A leucine on a helix of a bacterial ester cyclase marks the site considered here. An aspartate and a glutamate flank it, and two proline-rich loops lie nearby. The binder is a helical miniprotein of 63 residues.

Target sequence: MAMTTPEAFERGTDTFNNHDLDGFAEVLDDDVVFQAPGGIRGEGKQACVEFYGSWMSAFPDAHVDVQEVHFVDDVAVEEGTFSGTHRGALHGPAGDIPPTGQSVSVDYIQVLRFRDGNHASFKLMFDQLAMLEQLGLIPEPAAAE

Starting binder: STPEERHYRALKYIYGYVANRHGDDPKEPKGLSAEELEERLRRYKAEKVRDPRVRSIIERLLQ

The predicted pose of the binder on its target:
Amino acid sequence: MAMTTPEAFERGTDTFNNHDLDGFAEVLDDDVVFQAPGGIRGEGKQACVEFYGSWMSAFPDAHVDVQEVHFVDDVAVEEGTFSGTHRGALHGPAGDIPPTGQSVSVDYIQVLRFRDGNHASFKLMFDQLAMLEQLGLIPEPAAAE
Amino acid sequence: STPEERHYRALKYIYGYVANRHGDDPKEPKGLSAEELEERLRRYKAEKVRDPRVRSIIERLLQ
């Protein structure tokens, strides 16, 4: 029996926040697609789990705080905040960023589509420059040193 | 890490962001010096980057 869209959304969030990759894989449609900042696009359960799981690897305390979500049919529009401490390699467009030890708190928006009670697509948007700034990877103006 | 290492990392990651945003390979070319990355960012700022925040970050990196 298929979950409703709100139920499916909540399970996706809960499994991500519990770092339960097996549970997270179960919320995905077999043909799930995803896109994210930095030109990231992919399809299939394995690629999707690897992508979202990479946030858990880079930030072992990764957590999303969903502040608003709106449902229209099989679509959810989510606004939230991602937080974590950068303790593992973080995949970036120019290669991996070695752990910085810095903590981040970055707002995001996701548009999610569901099919038969499963996540069928994720479109993730967040401010990459804010992430880099919080990681200490954009140097302060010279006077700040 | 040293200030020079942090500067090089910032150049590399900002170059990757800018290159990707403009349809270029963010990992090409490999092995560029800080000076070479700076020159590429200077060219991007002059020719393609419109976003004031990105332009400001590039200006700070090129000081």
């Amino acid at each position: 029996m298929a979950m409703t869209t709100p139920e499916a959304f909540e399970r996706g969030t809960d499994t991500f926040n519990n770092h339960d990759l097996d549970g997270f894989a179960e919320v995905l449609d077999d043909d799930v697609v995803f896109q994210a900042p930095g030109g990231i696009r992919g399809e299939g359960k394995q690629a999707c789990v690897e992508f979202y799981g990479s946030w858990m690897s880079a930030f072992p305390d990764a957590h999303v705080d969903v502040q608003e979500v709106h449902f229209v049919d099989d679509v959810a529009v989510e606004e939230g905040t991602f937080s974590g401490t950068h303790r593992g390699a973080l995949h970036g467009p120019a290669g991996d960023i070695p752990p910085t030890g810095q903590s981040v708190s970055v707002d995001y928006i996701q548009v999610l589509r569901f099919r038969d009670g499963n996540h069928a697509s994720f479109k993730l948007m967040f401010d990459q420059l804010a992430m880099l700034e919080q990681l200490g990877l954009i140097p302060e103006p010279a006077a700040a040193e | 890490s040293t200030p020079e290492e942090r500067h090089y990392r910032a150049l590399k990651y900002i170059y990757g962001y800018v290159a990707n945003r403009h349809g270029d390979d963010p990992k090409e070319p490999k092995g560029l010096s800080a000076e070479e990355l700076e020159e590429r960012l200077r060219r991007y700022k002059a020719e393609k980057v419109r976003d004031p925040r990105v332009r400001s970050i590039i200006e700070r990196l090129l000081q």

Every structure and effect on binding below is computed, and none has been tested by experiment. Each mutant is made from the best binder so far, the incumbent, and compared with it. Mutations are always in the binder, and they carry forward only when the mutant becomes the incumbent.

## N20S

N20, in helix 1, rests against target G38 and hydrogen-bonds to its backbone. With serine there, predicted affinity is similar to the incumbent's. S20 keeps the packing without the hydrogen bond, which suggests that the bond contributes little.

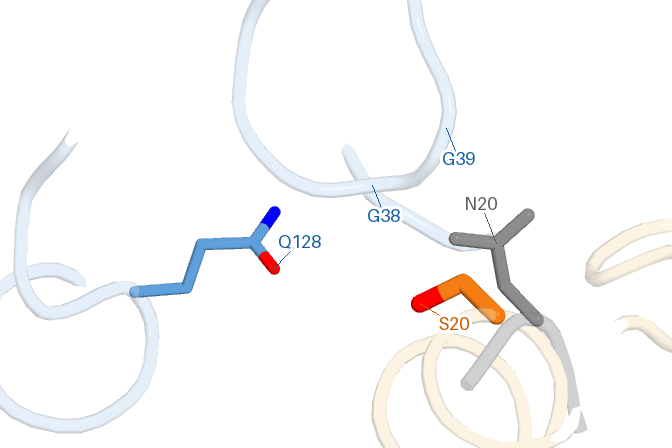
N20S near target G38, G39 and Q128, with the old side chain gray, the new one orange and target residues blue. These views use one predicted model apiece and draw its polar contacts as dashes; the text follows the consensus of the predictions, so the two can differ.

## V54N

V54, in helix 4, only grazes the target's helical leucine, L129. With V54N on the binder, predicted binding falls sharply. The mutant cannot be placed reliably on the target, so its contacts are unknown. A polar amide may disturb packing within the binder itself.

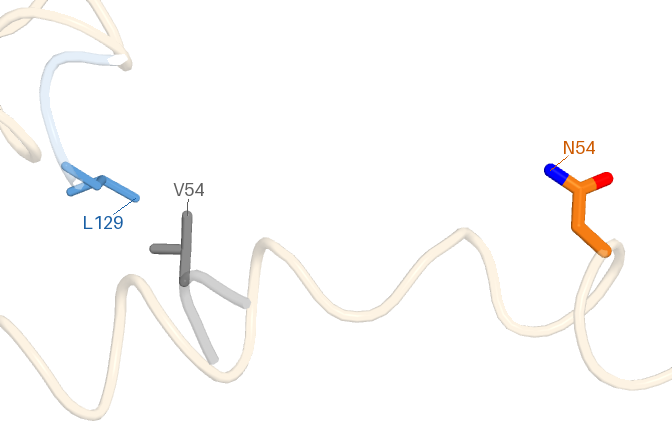
V54N, overlaid on the incumbent's pose, beside target L129.

## Y13Q and P29A

Y13, in helix 1, hydrogen-bonds to the backbone of target D96 and lies against I97, L132 and L137. Binder P29, in helix 2, has no lasting target contact. Mutated together, they give a large predicted gain in affinity, and this mutant becomes the incumbent.

Q13 hydrogen-bonds to the backbone of target A94 and G95 and touches G92, A94, I97 and L132, while A29 brushes A94. Binder R9 and Y17 gain contacts with this loop as P26 and K27 lose theirs. Glutamine's amide plausibly suits the exposed backbone, but neither mutation can be credited alone.

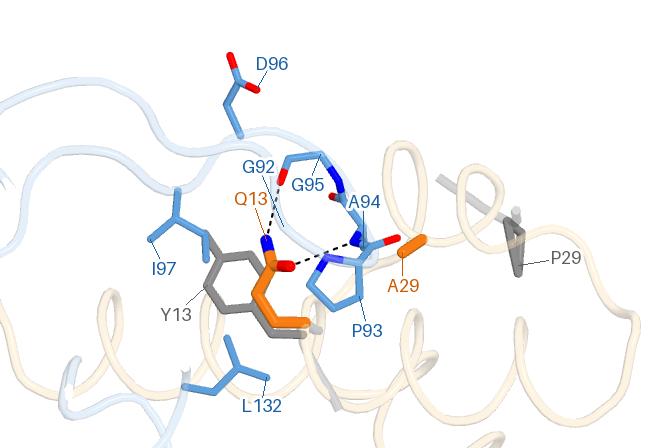
Y13Q and P29A with target G92 through I97 and L132.

## R9I

R9, in helix 1, leans on target P98. The isoleucine mutant has higher predicted affinity and becomes the incumbent. I9 keeps P98 and adds target L137, so a branched hydrocarbon probably fits this nonpolar patch better than a long, charged side chain.

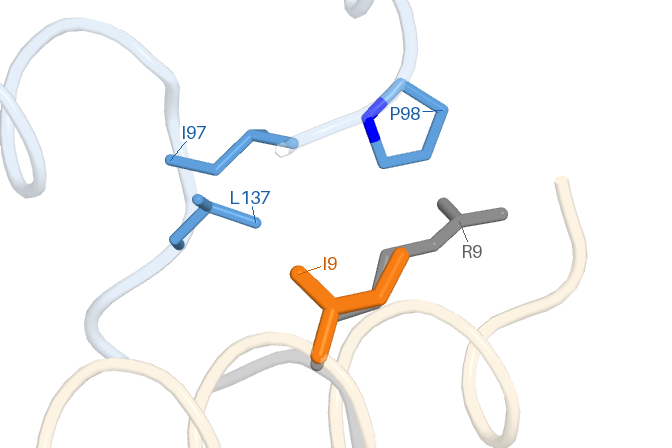
R9I with target I97, P98 and L137.

## R53S

R53, in helix 4, forms salt bridges with target D127 and E133 and lies across L129. R53S brings predicted binding down. Serine holds none of these contacts, presumably because it lacks both reach and charge.

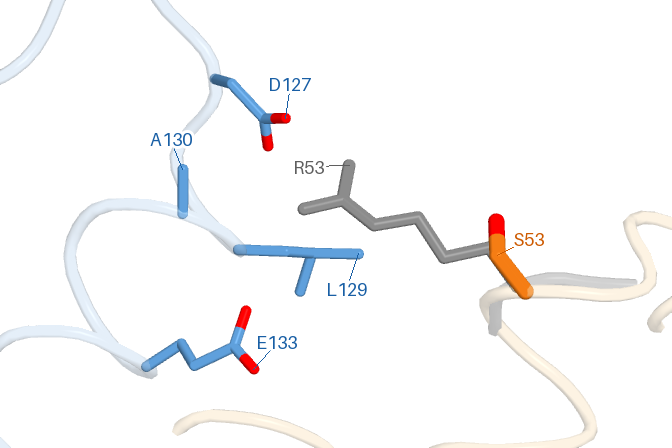
R53S with target D127, L129 and E133.

## G16I

G16, in helix 1, skims target P93 and A94. Assessed against the target, G16I shows essentially no change in computed affinity. I16 meets A94 and binder R60 gains a salt bridge to target E133, but Q13 loses some loop packing and its hydrogen bond to G95. These effects may cancel.

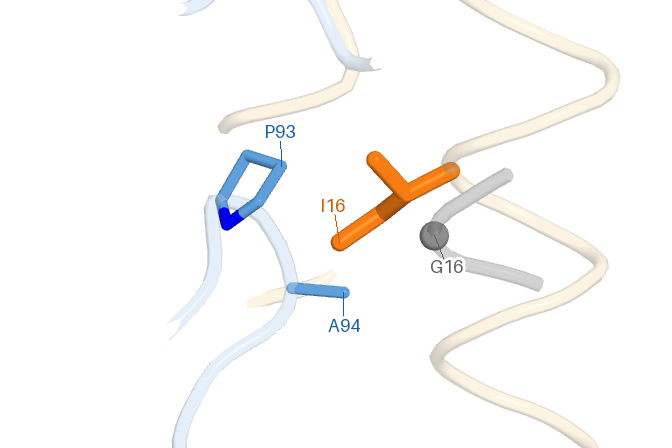
G16I beside target P93 and A94.

## R53I

Isoleucine now replaces the arginine that spans target D127, L129 and E133. Predicted affinity is lower than the incumbent's. I53 makes no persistent contact, suggesting that hydrophobicity cannot stand in for the salt bridges.

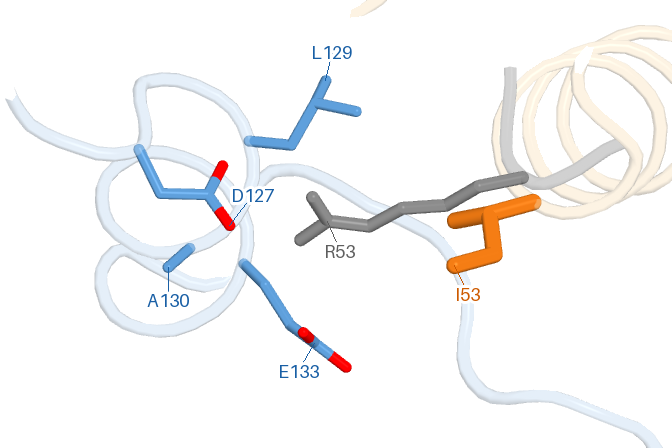
R53I with target D127, L129 and E133.

## R53E

This mutation reverses the charge facing target D127 and E133. With R53E on the binder, modeled binding is down. E53 retains only a faint contact with target L129. Repulsion may contribute, but neutral replacements also lose ground, so the missing salt bridges are the simpler explanation.

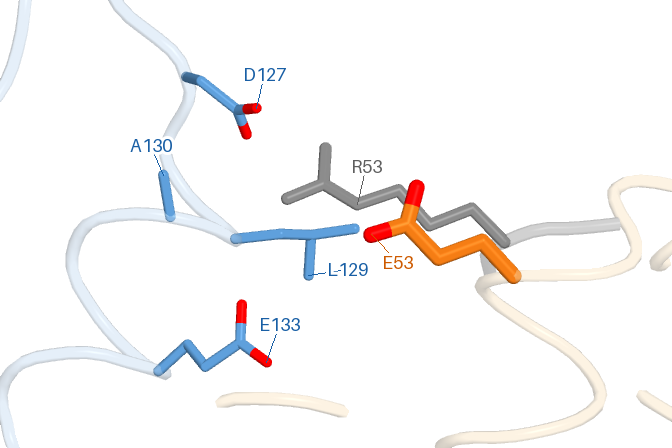
R53E with target D127, L129 and E133.

## K12G

K12, in helix 1, makes only glancing contact with target A94 in the incumbent. Removing its side chain leaves predicted affinity about unchanged. G12 still grazes A94, although binder Q13 slips off target P93. The lysine appears dispensable.

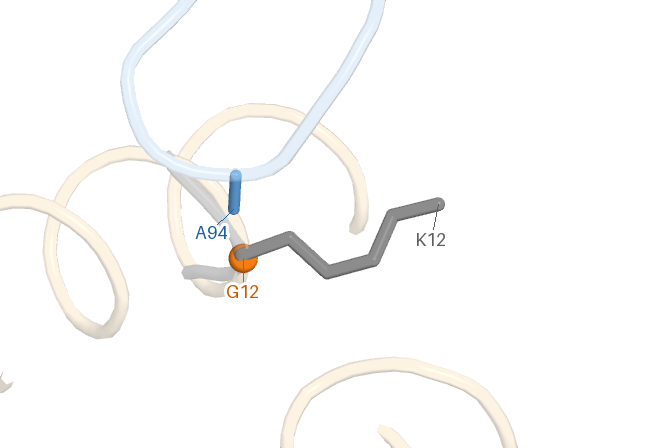
K12G beside target A94.

## L61K

L61, in helix 4, sits against target P139. The lysine mutant's predicted affinity is lower. K61 still reaches P139, so the contacts alone do not explain the loss. A charged, flexible chain may cover the proline ring less well.

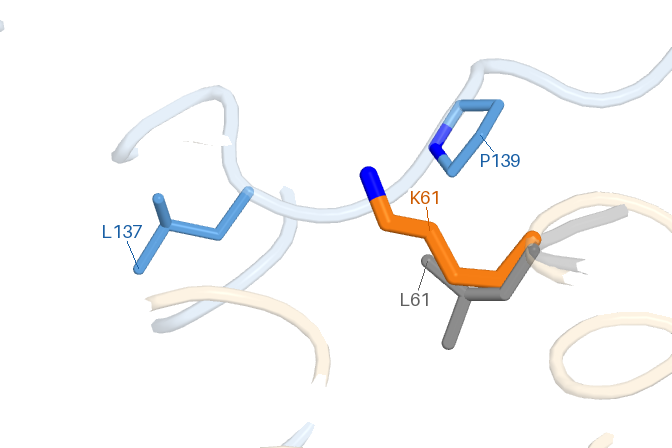
L61K with target L137 and P139.

## I57A

I57, in helix 4, touches target L129 and I138. With I57A, predicted binding stays level. A57 keeps only I138, which binder R60 now also touches, and target L137 trades binder I9 for Q13. Such adjustments may compensate for the smaller side chain. The incumbent keeps isoleucine.

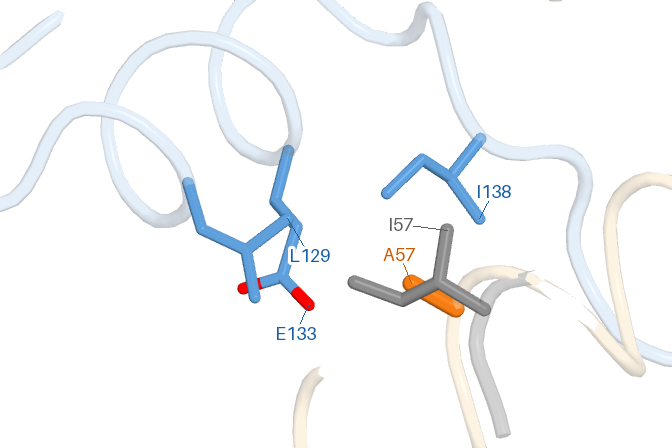
I57A with target L129, E133 and I138.

## R53M

Methionine offers a long, uncharged chain in place of the arginine that contacts target D127, E133 and L129. The result is a predicted loss in affinity. M53 finds no stable partner, and the substitutions at this position together point to a need for positive charge.

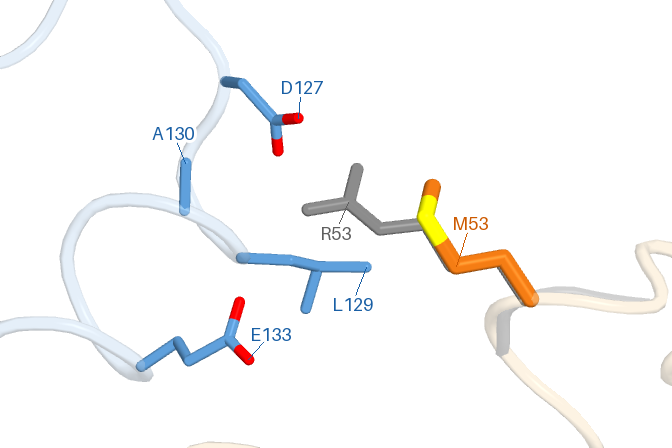
R53M with target D127, L129 and E133.

## Q13T

Q13 hydrogen-bonds to the backbone of target A94 and G95 and nestles among G92, P93, I97 and L132. With threonine, computed affinity is lower. T13 keeps only P93 and L132, while binder I9 loses target L137 and Y17 loses P93. Threonine is polar, but probably too short to reach the loop backbone.

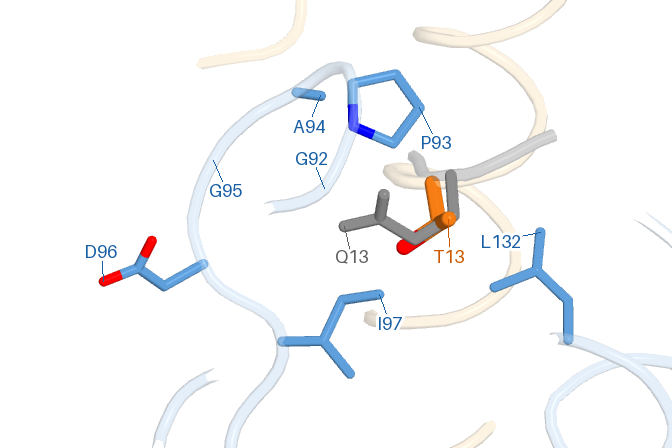
Q13T with target G92 through I97 and L132.

## L61W

Tryptophan replaces the leucine resting on target P139. Predicted binding drops far below the incumbent's. W61 still touches P139, while binder I9 loses target L137. That modest change hardly explains so large a drop, though the bulky ring may shift how the binder sits.

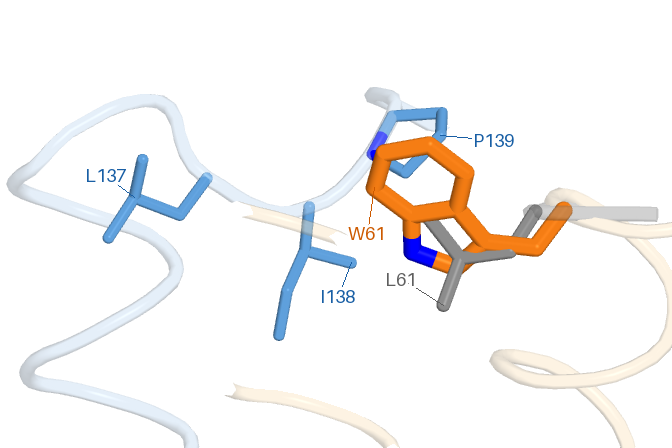
L61W with target L137, I138 and P139.

## K27S

K27, in helix 2, has no sustained target contact in the incumbent. K27S yields a predicted gain in affinity, and the mutant becomes the incumbent. S27 merely brushes target P93, too little to account for the gain. A smaller residue may let helix 2 settle against the loop.

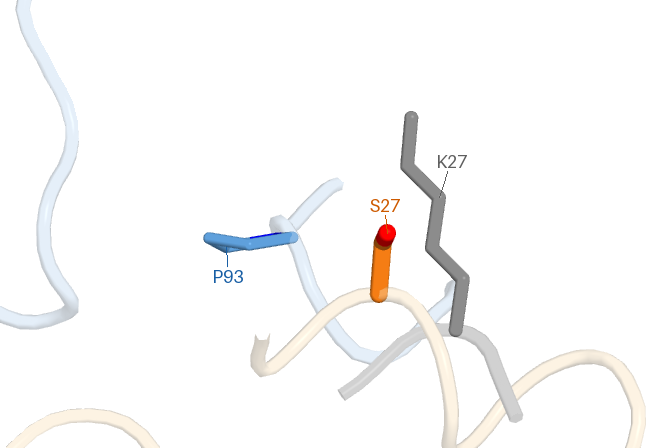
K27S beside target P93.

## K30P and E38K

K30, in helix 2, lies along target A94 and G95, whereas binder E38, in helix 3, has no regular target partner. The double mutant's predicted affinity is lower. P30 only grazes A94, and K38 remains uninvolved. Lost packing or proline's strain on the helix could be responsible, but the charge reversal cannot be excluded.

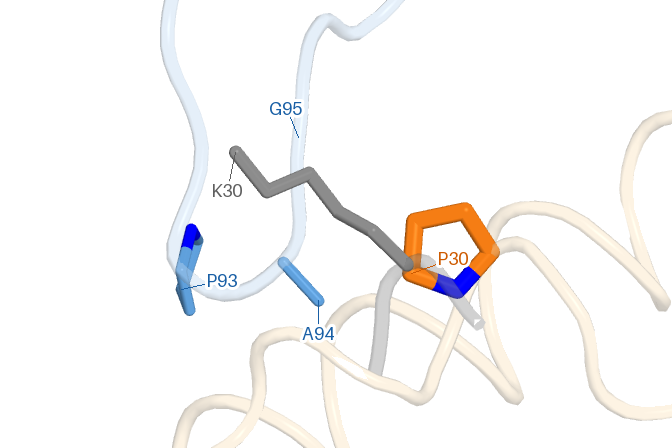
K30P with target P93, A94 and G95.

## A29T

A29, in helix 2, now rests on target A94. With A29T on the binder, predicted binding is down. T29 loses that contact, perhaps because a polar, beta-branched residue fits this close approach poorly.

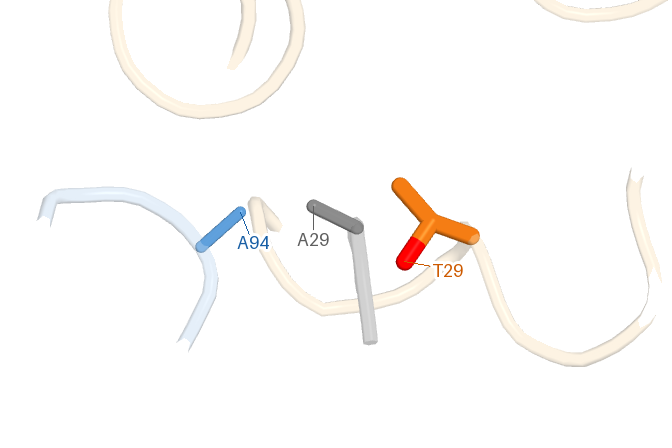
A29T beside target A94.

## Y17T and A29L

Y17, in helix 1, covers target Q128 and L129, and binder A29 meets target A94. Mutating both gives a large predicted loss in affinity. T17 and L29 keep the same partners, while target L129 gains binder R21 and loses R53. Threonine may bury less surface than tyrosine, or leucine may crowd the loop; the effects cannot be separated.

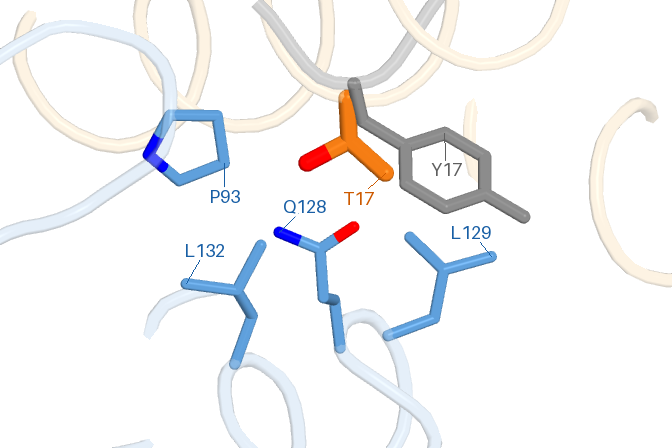
Y17T with target P93, Q128, L129 and L132.

## A10R

A10, in helix 1, touches target L137. The arginine mutant's predicted affinity is similar to the incumbent's. R10 keeps L137 and hydrogen-bonds to the backbone of target G136, and binder N20 and S27 gain hydrogen bonds to the target backbone too. However, binder I9 loses L137 and R53 loses its salt bridge to D127, which may offset the additions.

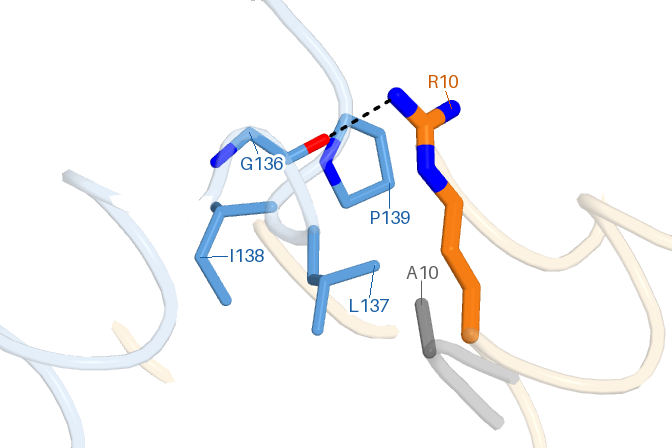
A10R with target G136 through P139.

## What the target asks of a binder

The best design carries R9I, Y13Q, K27S and P29A. Its interface is modeled with confidence, and its predicted binding is far better than the starting binder's.

Final binder: STPEERHYIALKQIYGYVANRHGDDPSEAKGLSAEELEERLRRYKAEKVRDPRVRSIIERLLQ

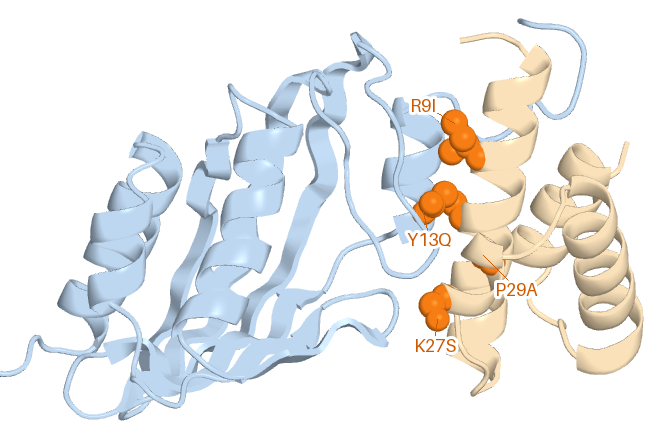
The final complex, with the target pale blue, the binder pale orange and side chains that differ from the start as orange spheres.

On binder helix 1, the predictions favor a branched hydrophobic residue at position 9, against target I97, P98 and L137, and glutamine at 13, long enough to hydrogen-bond to the target backbone at G95. Tyrosine at 17 covers target Q128 and L129, though its support comes from a double mutant. On helix 2, they favor serine at 27, alanine at 29 and, less certainly, lysine at 30, beside target P93 to G95. On helix 4, they favor arginine at 53, facing target D127 and L129, valine at 54, and leucine at 61 on target P139.

Positions 10, 12, 16, 20 and 57 tolerate the substitutions tried, without clear benefit. The predictions argue against a neutral or acidic residue at 53, asparagine at 54, threonine at 13 or 29, and lysine or a bulky aromatic ring at 61.